The target was the nucleoside triphosphate pyrophosphatase from Geomicrobium.

Target sequence: MKLILASKSPRRIQLLEEMGYEFEIRTRSVKECFDDTSSSNEKAVRLAKEKAVAQRDALKENEVILTADTIVDGGKMLGKPKTKEEAKQMLRTLSGSTHRVVTGVYIGSFLTHVQFSVETIVHFKLLTEVEVNHYTNTKEPYDKAGAYGINGYAALFIDRIEGDYYNVVGLPLSRVYKELQTFGVVPTWAQDE

Starting minibinder sequence: GATERQRRALERLAANGDIEDSAVPRVIRAIEQGDRRMVRIFARIIARANGLNLRELEAVLLQ

Predicted starting complex, target first:
């Protein structure tokens, strides 16, 4: 079975490569559907599904598609900041509190699919205004939901997490590994008879 | 070719959401081509993804 990653996320690409997966990147343009009433878990799963469905009917019989979408929920959903001031406000919302990082995942072939969400709870220390100003002067906030990345400078802001660390990076690897096995996809180091 | 029993079984799976509607003709094609290895692979994926009995599904699709 051939793995198709329907994501251009550098972090998801790197995570799968580091785990020993071989895959092709294949994406299609998808219009975002409005959903004002869904929970973060439901929205993450739907967004991941929308990316997969755009390609599902064109999948070859030996192809397995993987897609994901990650939401940061700090009482409201936090997207990617468009300005430095938005980034500062997102960080102030997260400062000294807990928030949820929810990744929706879709794995499927032309035959069938599974879909699920994974949640990790992240505990931020209380941030000073100096820390917020310094961090938002870096390039890190502006391509990340919630204005931070756990595996960069914002590691210094996190007291602890409850759940899957890789889910916060961008892909819940242990659960993805389990479900990819159902579709006959394994890492190159785990190939056996 | 694919038997009427095989076609009805695939249609029931699709109606239950166990396989995609668009998959039915593609699975039928694999059966008609005599590709028993691919049909067995398909049966395994369908059964595992949906919690179905693999032996029962293989018995119908591979007869």
């Amino acid at each position: 079975m051939k793995l198709i990653l329907a994501s251009k996320s550098p972090r998801r690409i790197q995570l799968l490569e580091e785990m020993g997966y071989e895959f092709e990147i294949r994406t299609r343009s998808v219009k975002e559907c409005f959903d004002d009433t869904s929970s973060s878990n439901e929205k993450a799963v739907r967004l991941a599904k929308e990316k997969a469905v755009a390609q599902r009917d064109a999948l070859k019989e030996n192809e397995v598609i993987l897609t994901a979408d990650t939401i940061v929920d700090g009482g409201k959903m936090l997207g990617k900041p468009k300005t430095k001031e938005e980034a500062k406000q997102m960080l102030r919302t997260l400062s000294g509190s807990t928030h949820r990082v929810v990744t929706g995942v879709y794995i499927g072939s032309f035959l069938t699919h599974v879909q699920f969400s994974v949640e990790t709870i992240v505990h931020f220390k209380l941030l000073t205004e100096v820390e917020v100003n310094h961090y938002t002067n870096t390039k890190e906030p502006y391509d990340k939901a919630g204005a931070y990345g756990i595996n960069g400078y914002a590691a210094l802001f996190i007291d602890r997490i409850e759940g899957d660390y890789y889910n916060v990076v961008g892909l819940p690897l242990s659960r993805v590994y389990k479900e990819l096995q159902t579709f006959g996809v394994v890492p190159t180091w785990a190939q056996d008879e | 070719g694919a038997t009427e029993r095989q076609r009805r079984a695939l249609e029931r799976l699709a109606a239950n959401g166990d396989i995609e509607d668009s998959a039915v003709p593609r699975v039928i094609r694999a059966i008609e081509q005599g590709d028993r290895r691919m049909v067995r692979i398909f049966a395994r994926i369908i059964a595992r993804a949906n919690g179905l009995n693999l032996r029962e599904l293989e018995a119908v699709l591979l007869q």

Nothing here was measured experimentally; all structures and binding effects were computational predictions.

## Candidate 1: position 46

Ile46→Val was likely a wash for predicted binding. In the binder's third helix, both isoleucine and the shorter valine rested against the target's Leu111, so the extra carbon seemed dispensable. The starting design remained the parent sequence.

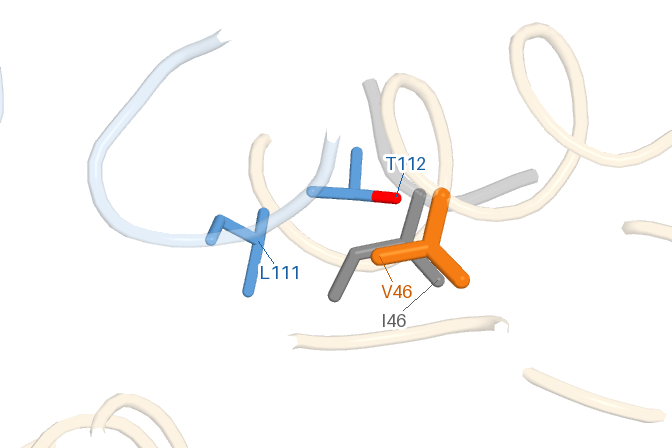
Ile46→Val near target Leu111 and Thr112, with the old side chain gray, the new one orange and target residues blue. Throughout, dashed lines are the polar contacts of just the one model drawn; a bond that most other predictions lack is treated as absent in the text.

## Candidate 2: position 23

With Ala23→Leu, binding would probably have been severely compromised. Ala23, in the binder's second helix, lay against target Phe110 and Leu111. The leucine variant could not be placed reliably on the target, suggesting that this spot had little room beyond a methyl group. Alanine stayed.

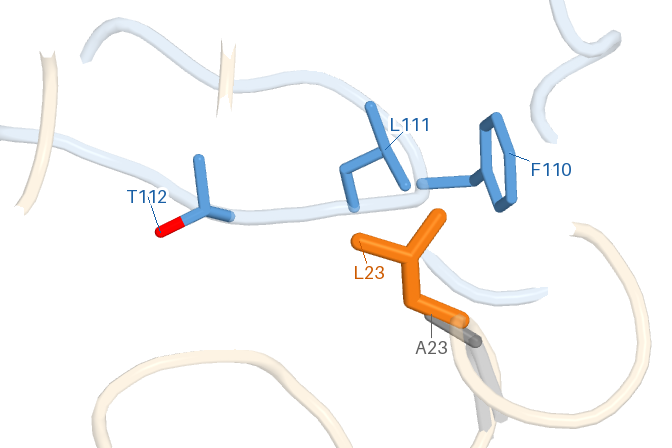
Ala23→Leu overlaid on the parent's pose, beside target Phe110, Leu111 and Thr112.

## Candidate 3: positions 19 and 26

Ile19→Glu + Arg26→Glu was examined next, and predicted binding was greatly diminished. The binder's loop residue Ile19 had only grazed target Leu111 and Thr112, while Arg26, in the second helix, had hydrogen-bonded to the target's Leu59 backbone and leaned on Phe110. No dependable binding mode emerged. New negative charge near target Asp57 and Glu61 may have been repulsive, but neither mutation was tested alone, and both were dropped.

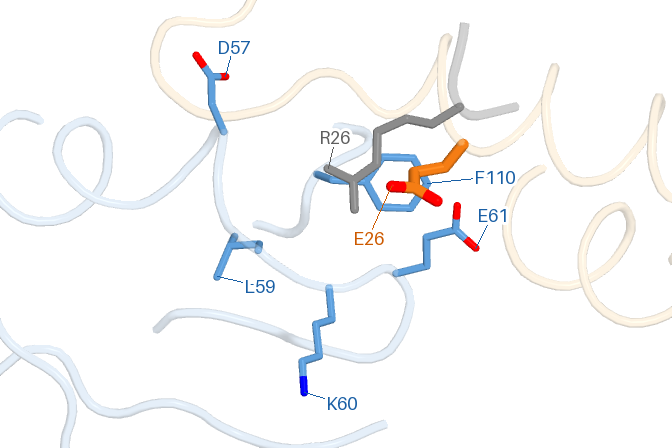
Arg26→Glu overlaid on the parent's pose, near target Asp57, Leu59, Glu61 and Phe110.

## Candidate 4: positions 38 and 45

Under Met38→Phe + Ile45→Met, predicted affinity fell sharply. Both sites lay in the binder's third helix. Met38 had brushed target Glu61, whereas phenylalanine found no lasting partner. Met45 kept isoleucine's contacts with target Leu111 and Phe183 and added Thr112. These contacts did not explain so large a loss, and the pair was discarded.

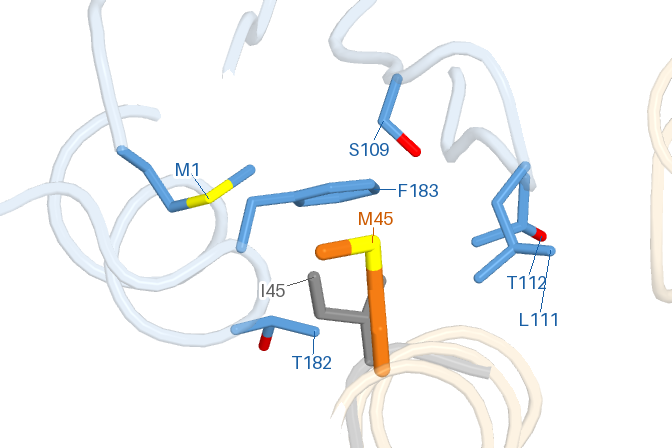
Ile45→Met among target Leu111, Thr112 and Phe183.

## Candidate 5: positions 20 and 26

Glu20→Gln + Arg26→Lys was likely a setback for binding. The binder's loop residue Glu20 had formed a salt bridge with target Arg56 and a hydrogen bond to His113, while packing against Arg56, Leu111 and Thr112. Neutral glutamine kept the backbone pairing with Leu111 and hydrogen-bonded to Arg56 and the backbone of Ser109 and Phe110, but lost the salt bridge and the His113 bond.

Lys26 lay against target Glu61 and Phe110 without bonding to Leu59, and binder Ser22 lost its hydrogen bond to target Asp57. Either mutation could have been responsible, and neither was kept.

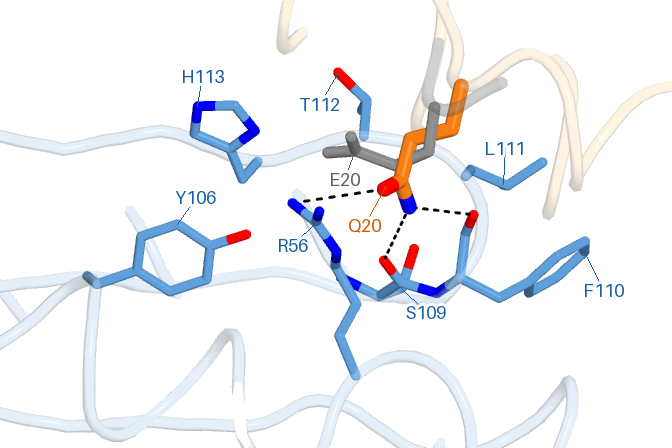
Glu20→Gln near target Arg56, Ser109, Phe110, Leu111 and His113.

## Candidate 6: positions 22 and 26

Had Ser22→Asn + Arg26→Ile been made, binding would probably have been about the same. In the binder's second helix, Asn22 gave up serine's hydrogen bond to target Asp57, and Ile26 gave up arginine's bond to Leu59. Isoleucine instead packed against target Glu61 and Phe110, and binder Glu20 also reached Phe110. Those hydrogen bonds thus appeared replaceable, perhaps by packing. The parent sequence stood.

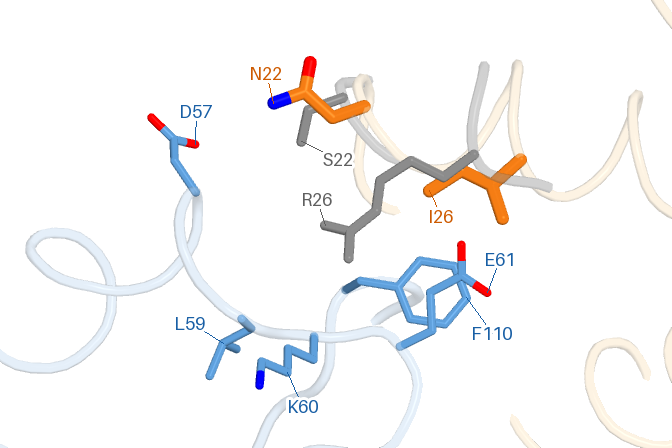
Arg26→Ile + Ser22→Asn beside target Asp57, Leu59, Glu61 and Phe110.

## Candidate 7: positions 33 and 38

Here Gln33→Arg + Met38→Leu was examined, and modelled binding was enhanced. Gln33, in the binder's second helix, had no stable partner, but the long, positively charged arginine formed a salt bridge with target Glu61. Leu38, like methionine, only skimmed Glu61. The charge pair was the more evident explanation, although it was not isolated. Both mutations entered the parent sequence.

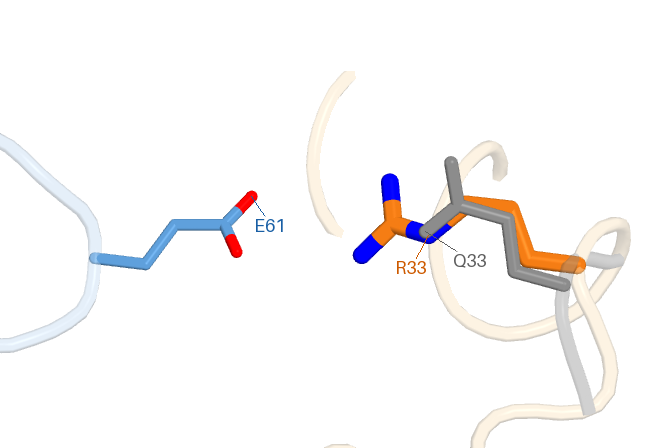
Gln33→Arg beside target Glu61.

## Candidate 8: positions 20 and 30

Under Glu20→Tyr + Ala30→Val, computed affinity went up. Tyrosine gave up the salt bridge but offered a broad ring and a hydroxyl. It hydrogen-bonded to target Arg56, Tyr106 and His113, packed against Arg56 and the stretch from Phe110 to His113, and preserved the backbone pairing with Leu111. In the binder's second helix, Val30 reached target Glu61, which alanine had not engaged.

Elsewhere, binder Ile19 settled on target Leu111, Val27 met Phe110, and Arg26 formed a salt bridge with Glu61. Hydrogen bonds from binder Ser22 to Asp57 and from binder Asn50 to Thr112 disappeared. The wider packing plausibly outweighed these losses, and both mutations were carried forward.

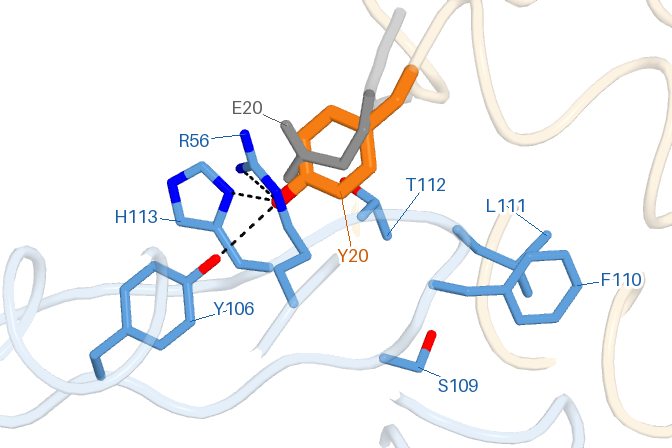
Glu20→Tyr among target Arg56, Tyr106, Phe110, Leu111, Thr112 and His113.

## Candidate 9: positions 18 and 20

Asp18→Ser + Tyr20→Trp was likely a step backward for binding. In the binder's loop, serine retained aspartate's backbone hydrogen bond to target Thr112. Tryptophan still paired with the Leu111 backbone and touched Arg56, Leu111 and His113, but lost tyrosine's side-chain hydrogen bonds and its packing on Phe110 and Thr112. This suggested that an aromatic ring alone was insufficient, though Ser18 may have contributed. Neither mutation was retained.

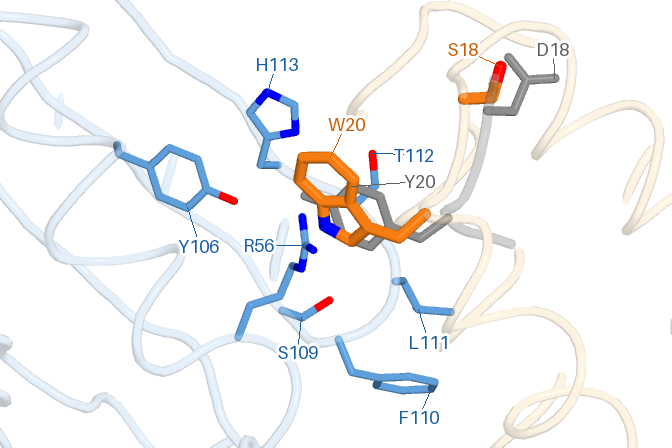
Tyr20→Trp + Asp18→Ser near target Arg56, Tyr106, Leu111, Thr112 and His113.

## Candidate 10: position 49

With Ala49→Gly, binding would probably have been largely untouched. Ala49, in the binder's third helix, had made only glancing contact with target Thr112 and Thr182, and glycine made none that persisted. Binder Arg48 also lost a hydrogen bond to the target's Gln181 backbone. Apparently these interactions contributed little, and the parent sequence was unchanged.

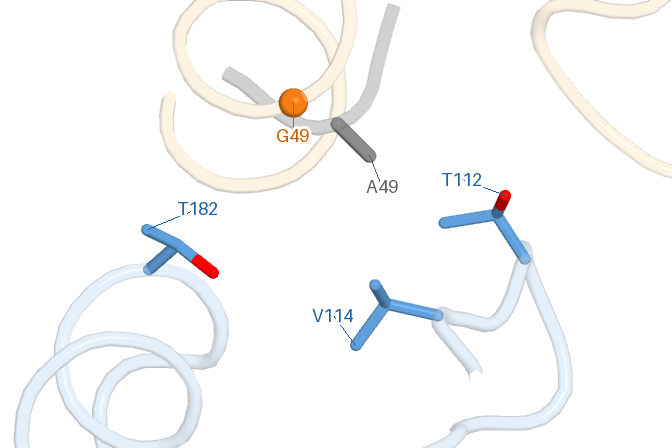
Ala49→Gly near target Thr112, Val114 and Thr182.

## Candidate 11: position 48

Arg48→Phe was examined, and predicted binding was essentially unaffected. At this third-helix site, phenylalanine preserved the binder's packing against target Thr182 but could not donate arginine's hydrogen bond to Gln181. That bond again looked optional. Arginine remained.

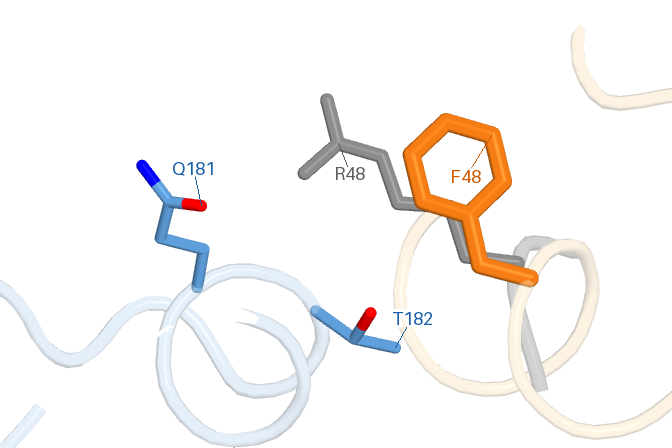
Arg48→Phe beside target Gln181 and Thr182.

## Candidate 12: position 49

Under Ala49→Val, expected affinity rose. Where the binder's alanine had scarcely reached the target, valine packed against Thr112, Val114 and Phe183. Its branched, nonpolar side chain probably filled a space that alanine and glycine both left open. This single mutation joined the parent sequence.

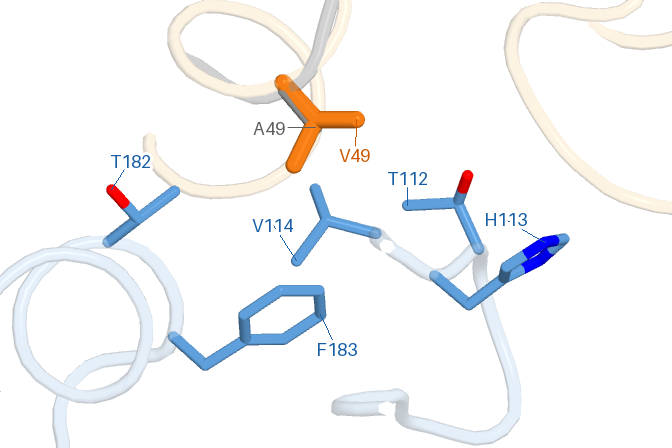
Ala49→Val against target Thr112, Val114 and Phe183.

## Candidate 13: positions 20 and 23

Tyr20→Asp + Ala23→Tyr was likely a major setback for binding. The candidate had no trustworthy placement on the target. Aspartate removed the binder ring that had spanned target Arg56 and Phe110 to Thr112, while Tyr23 put bulk where alanine had nestled against Phe110 and Leu111. Either could have disrupted the fit, and both were rejected.

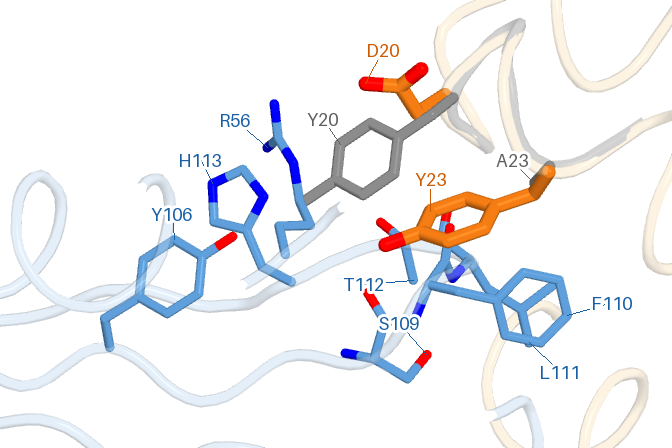
Tyr20→Asp + Ala23→Tyr overlaid on the parent's pose, near target Arg56, Tyr106, Phe110, Leu111 and His113.

## Candidate 14: position 41

Had Ile41→Leu been made, binding would probably have changed little. Both isomers, in the binder's third helix, rested on target Met1, a contact that seemed indifferent to where the side chain branched. The parent sequence kept isoleucine.

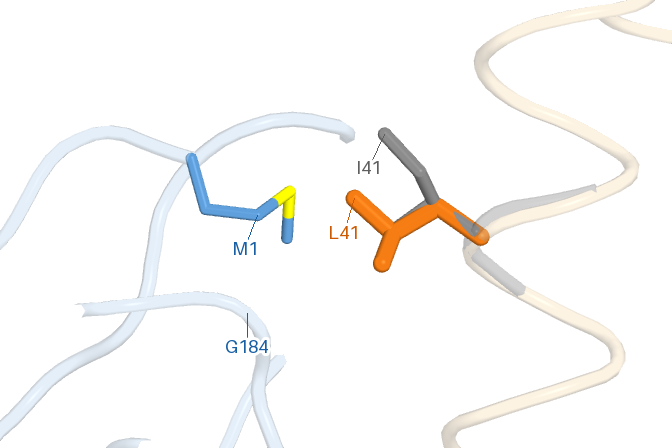
Ile41→Leu beside target Met1.

## Candidate 15: position 45

Here Ile45→Arg was examined, and computed binding was strongly diminished. The binder's isoleucine had sat against hydrophobic target residues Leu111 and Phe183. Arginine left Leu111, packed against Thr182 and Phe183, and hydrogen-bonded to Thr112, Thr182 and the His113 backbone. Binder Leu38 gained contacts with target Met1, Glu61 and Asn62, but Val49 lost its packing on Thr112, Val114 and Phe183. The long, charged side chain seemingly displaced nonpolar contacts worth more than the new bonds, and it was not adopted.

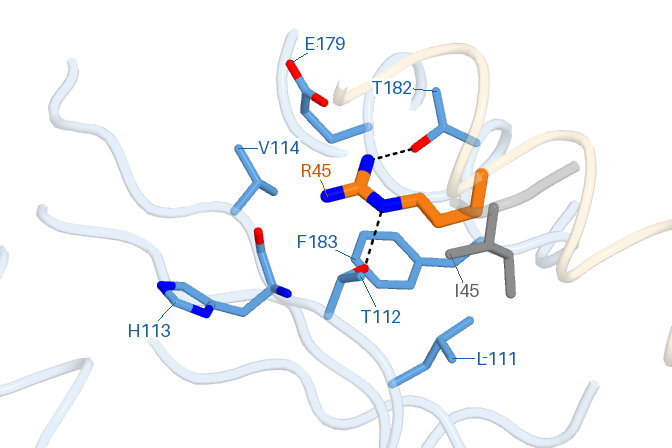
Ile45→Arg among target Leu111, Thr112, His113, Thr182 and Phe183.

## Candidate 16: position 48

Under Arg48→Gln, predicted affinity held steady. Glutamine lay against target Thr182 just as arginine did. With charged, aromatic and neutral polar residues all faring similarly, this binder position appeared permissive. The parent sequence was left alone.

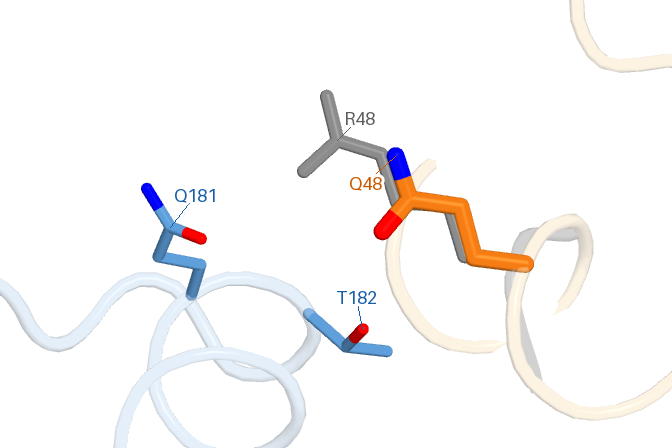
Arg48→Gln beside target Gln181 and Thr182.

## Candidate 17: position 45

Ile45→Leu was likely detrimental to binding. The binder's leucine kept target Phe183 but exchanged Leu111 for Thr112 and Thr182. Since it matched isoleucine in size and greasiness, shape probably mattered here. The earlier methionine candidate had also fared poorly, though it retained Leu111 and carried a second mutation. Isoleucine was kept.

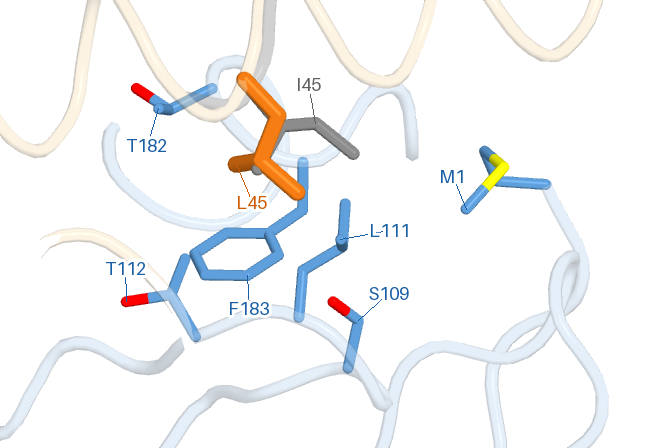
Ile45→Leu among target Leu111, Thr112, Thr182 and Phe183.

## Candidate 18: positions 23 and 26

With Ala23→Leu + Arg26→Trp, binding would probably have been badly weakened. No convincing complex was obtained. Leucine again replaced the binder's small contact with target Phe110 and Leu111, and tryptophan replaced an arginine that had engaged Leu59, Glu61 and Phe110. Leu23 alone had been similarly disruptive in the starting design, so tryptophan's own effect remained unknown. Neither was kept.

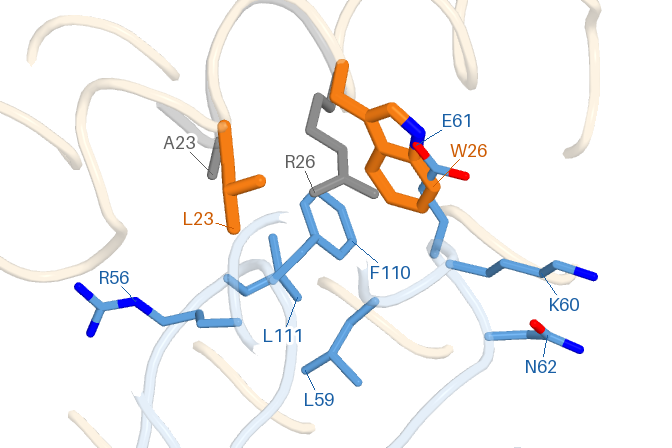
Arg26→Trp + Ala23→Leu overlaid on the parent's pose, near target Leu59, Glu61, Phe110 and Leu111.

## The resulting design

Candidate 12 was the best overall, carrying Glu20→Tyr + Ala30→Val + Gln33→Arg + Met38→Leu + Ala49→Val. Its interface was modelled with confidence, and its predicted binding far surpassed that of the starting design.

Final sequence: GATERQRRALERLAANGDIYDSAVPRVIRVIERGDRRLVRIFARIIARVNGLNLRELEAVLLQ

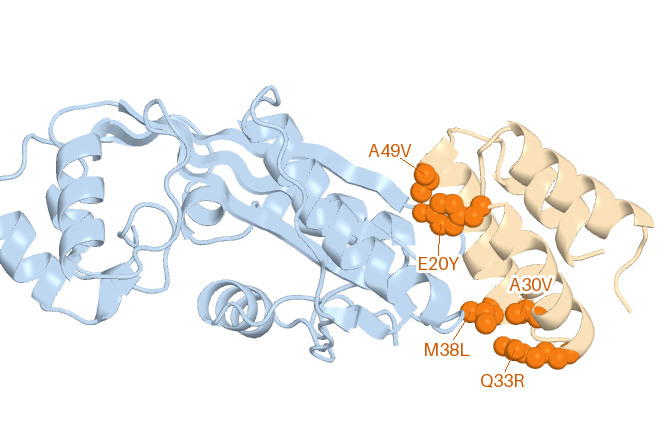
The final complex, with the target pale blue, the binder pale orange and side chains that differ from the start as orange spheres.

## What the predictions favored

The predictions favored a nonpolar surface around target Phe110 and Leu111, supplied by binder Ile19, Ala23, Val27, Phe42, Ile45 and Ile46. Toward target Phe183, they preferred branched hydrophobic side chains, specifically isoleucine at binder position 45 and valine at 49. At position 20 they favored tyrosine, which combined packing with hydrogen bonds to target Arg56, Tyr106 and His113.

Near target Glu61, the favored designs offered packing from binder Val30 and positive charge from Arg26 and Arg33, although the Arg33 salt bridge was not among the final model's contacts. Binder positions 41 and 46 tolerated conservative swaps, and 48 accepted varied chemistry.

The predictions argued against enlarging binder Ala23 or replacing Ile45, especially with arginine. Less certainly, because the mutations came in pairs, they also disfavored acidic residues at binder positions 19 and 26 and exchanging Tyr20 for tryptophan or aspartate.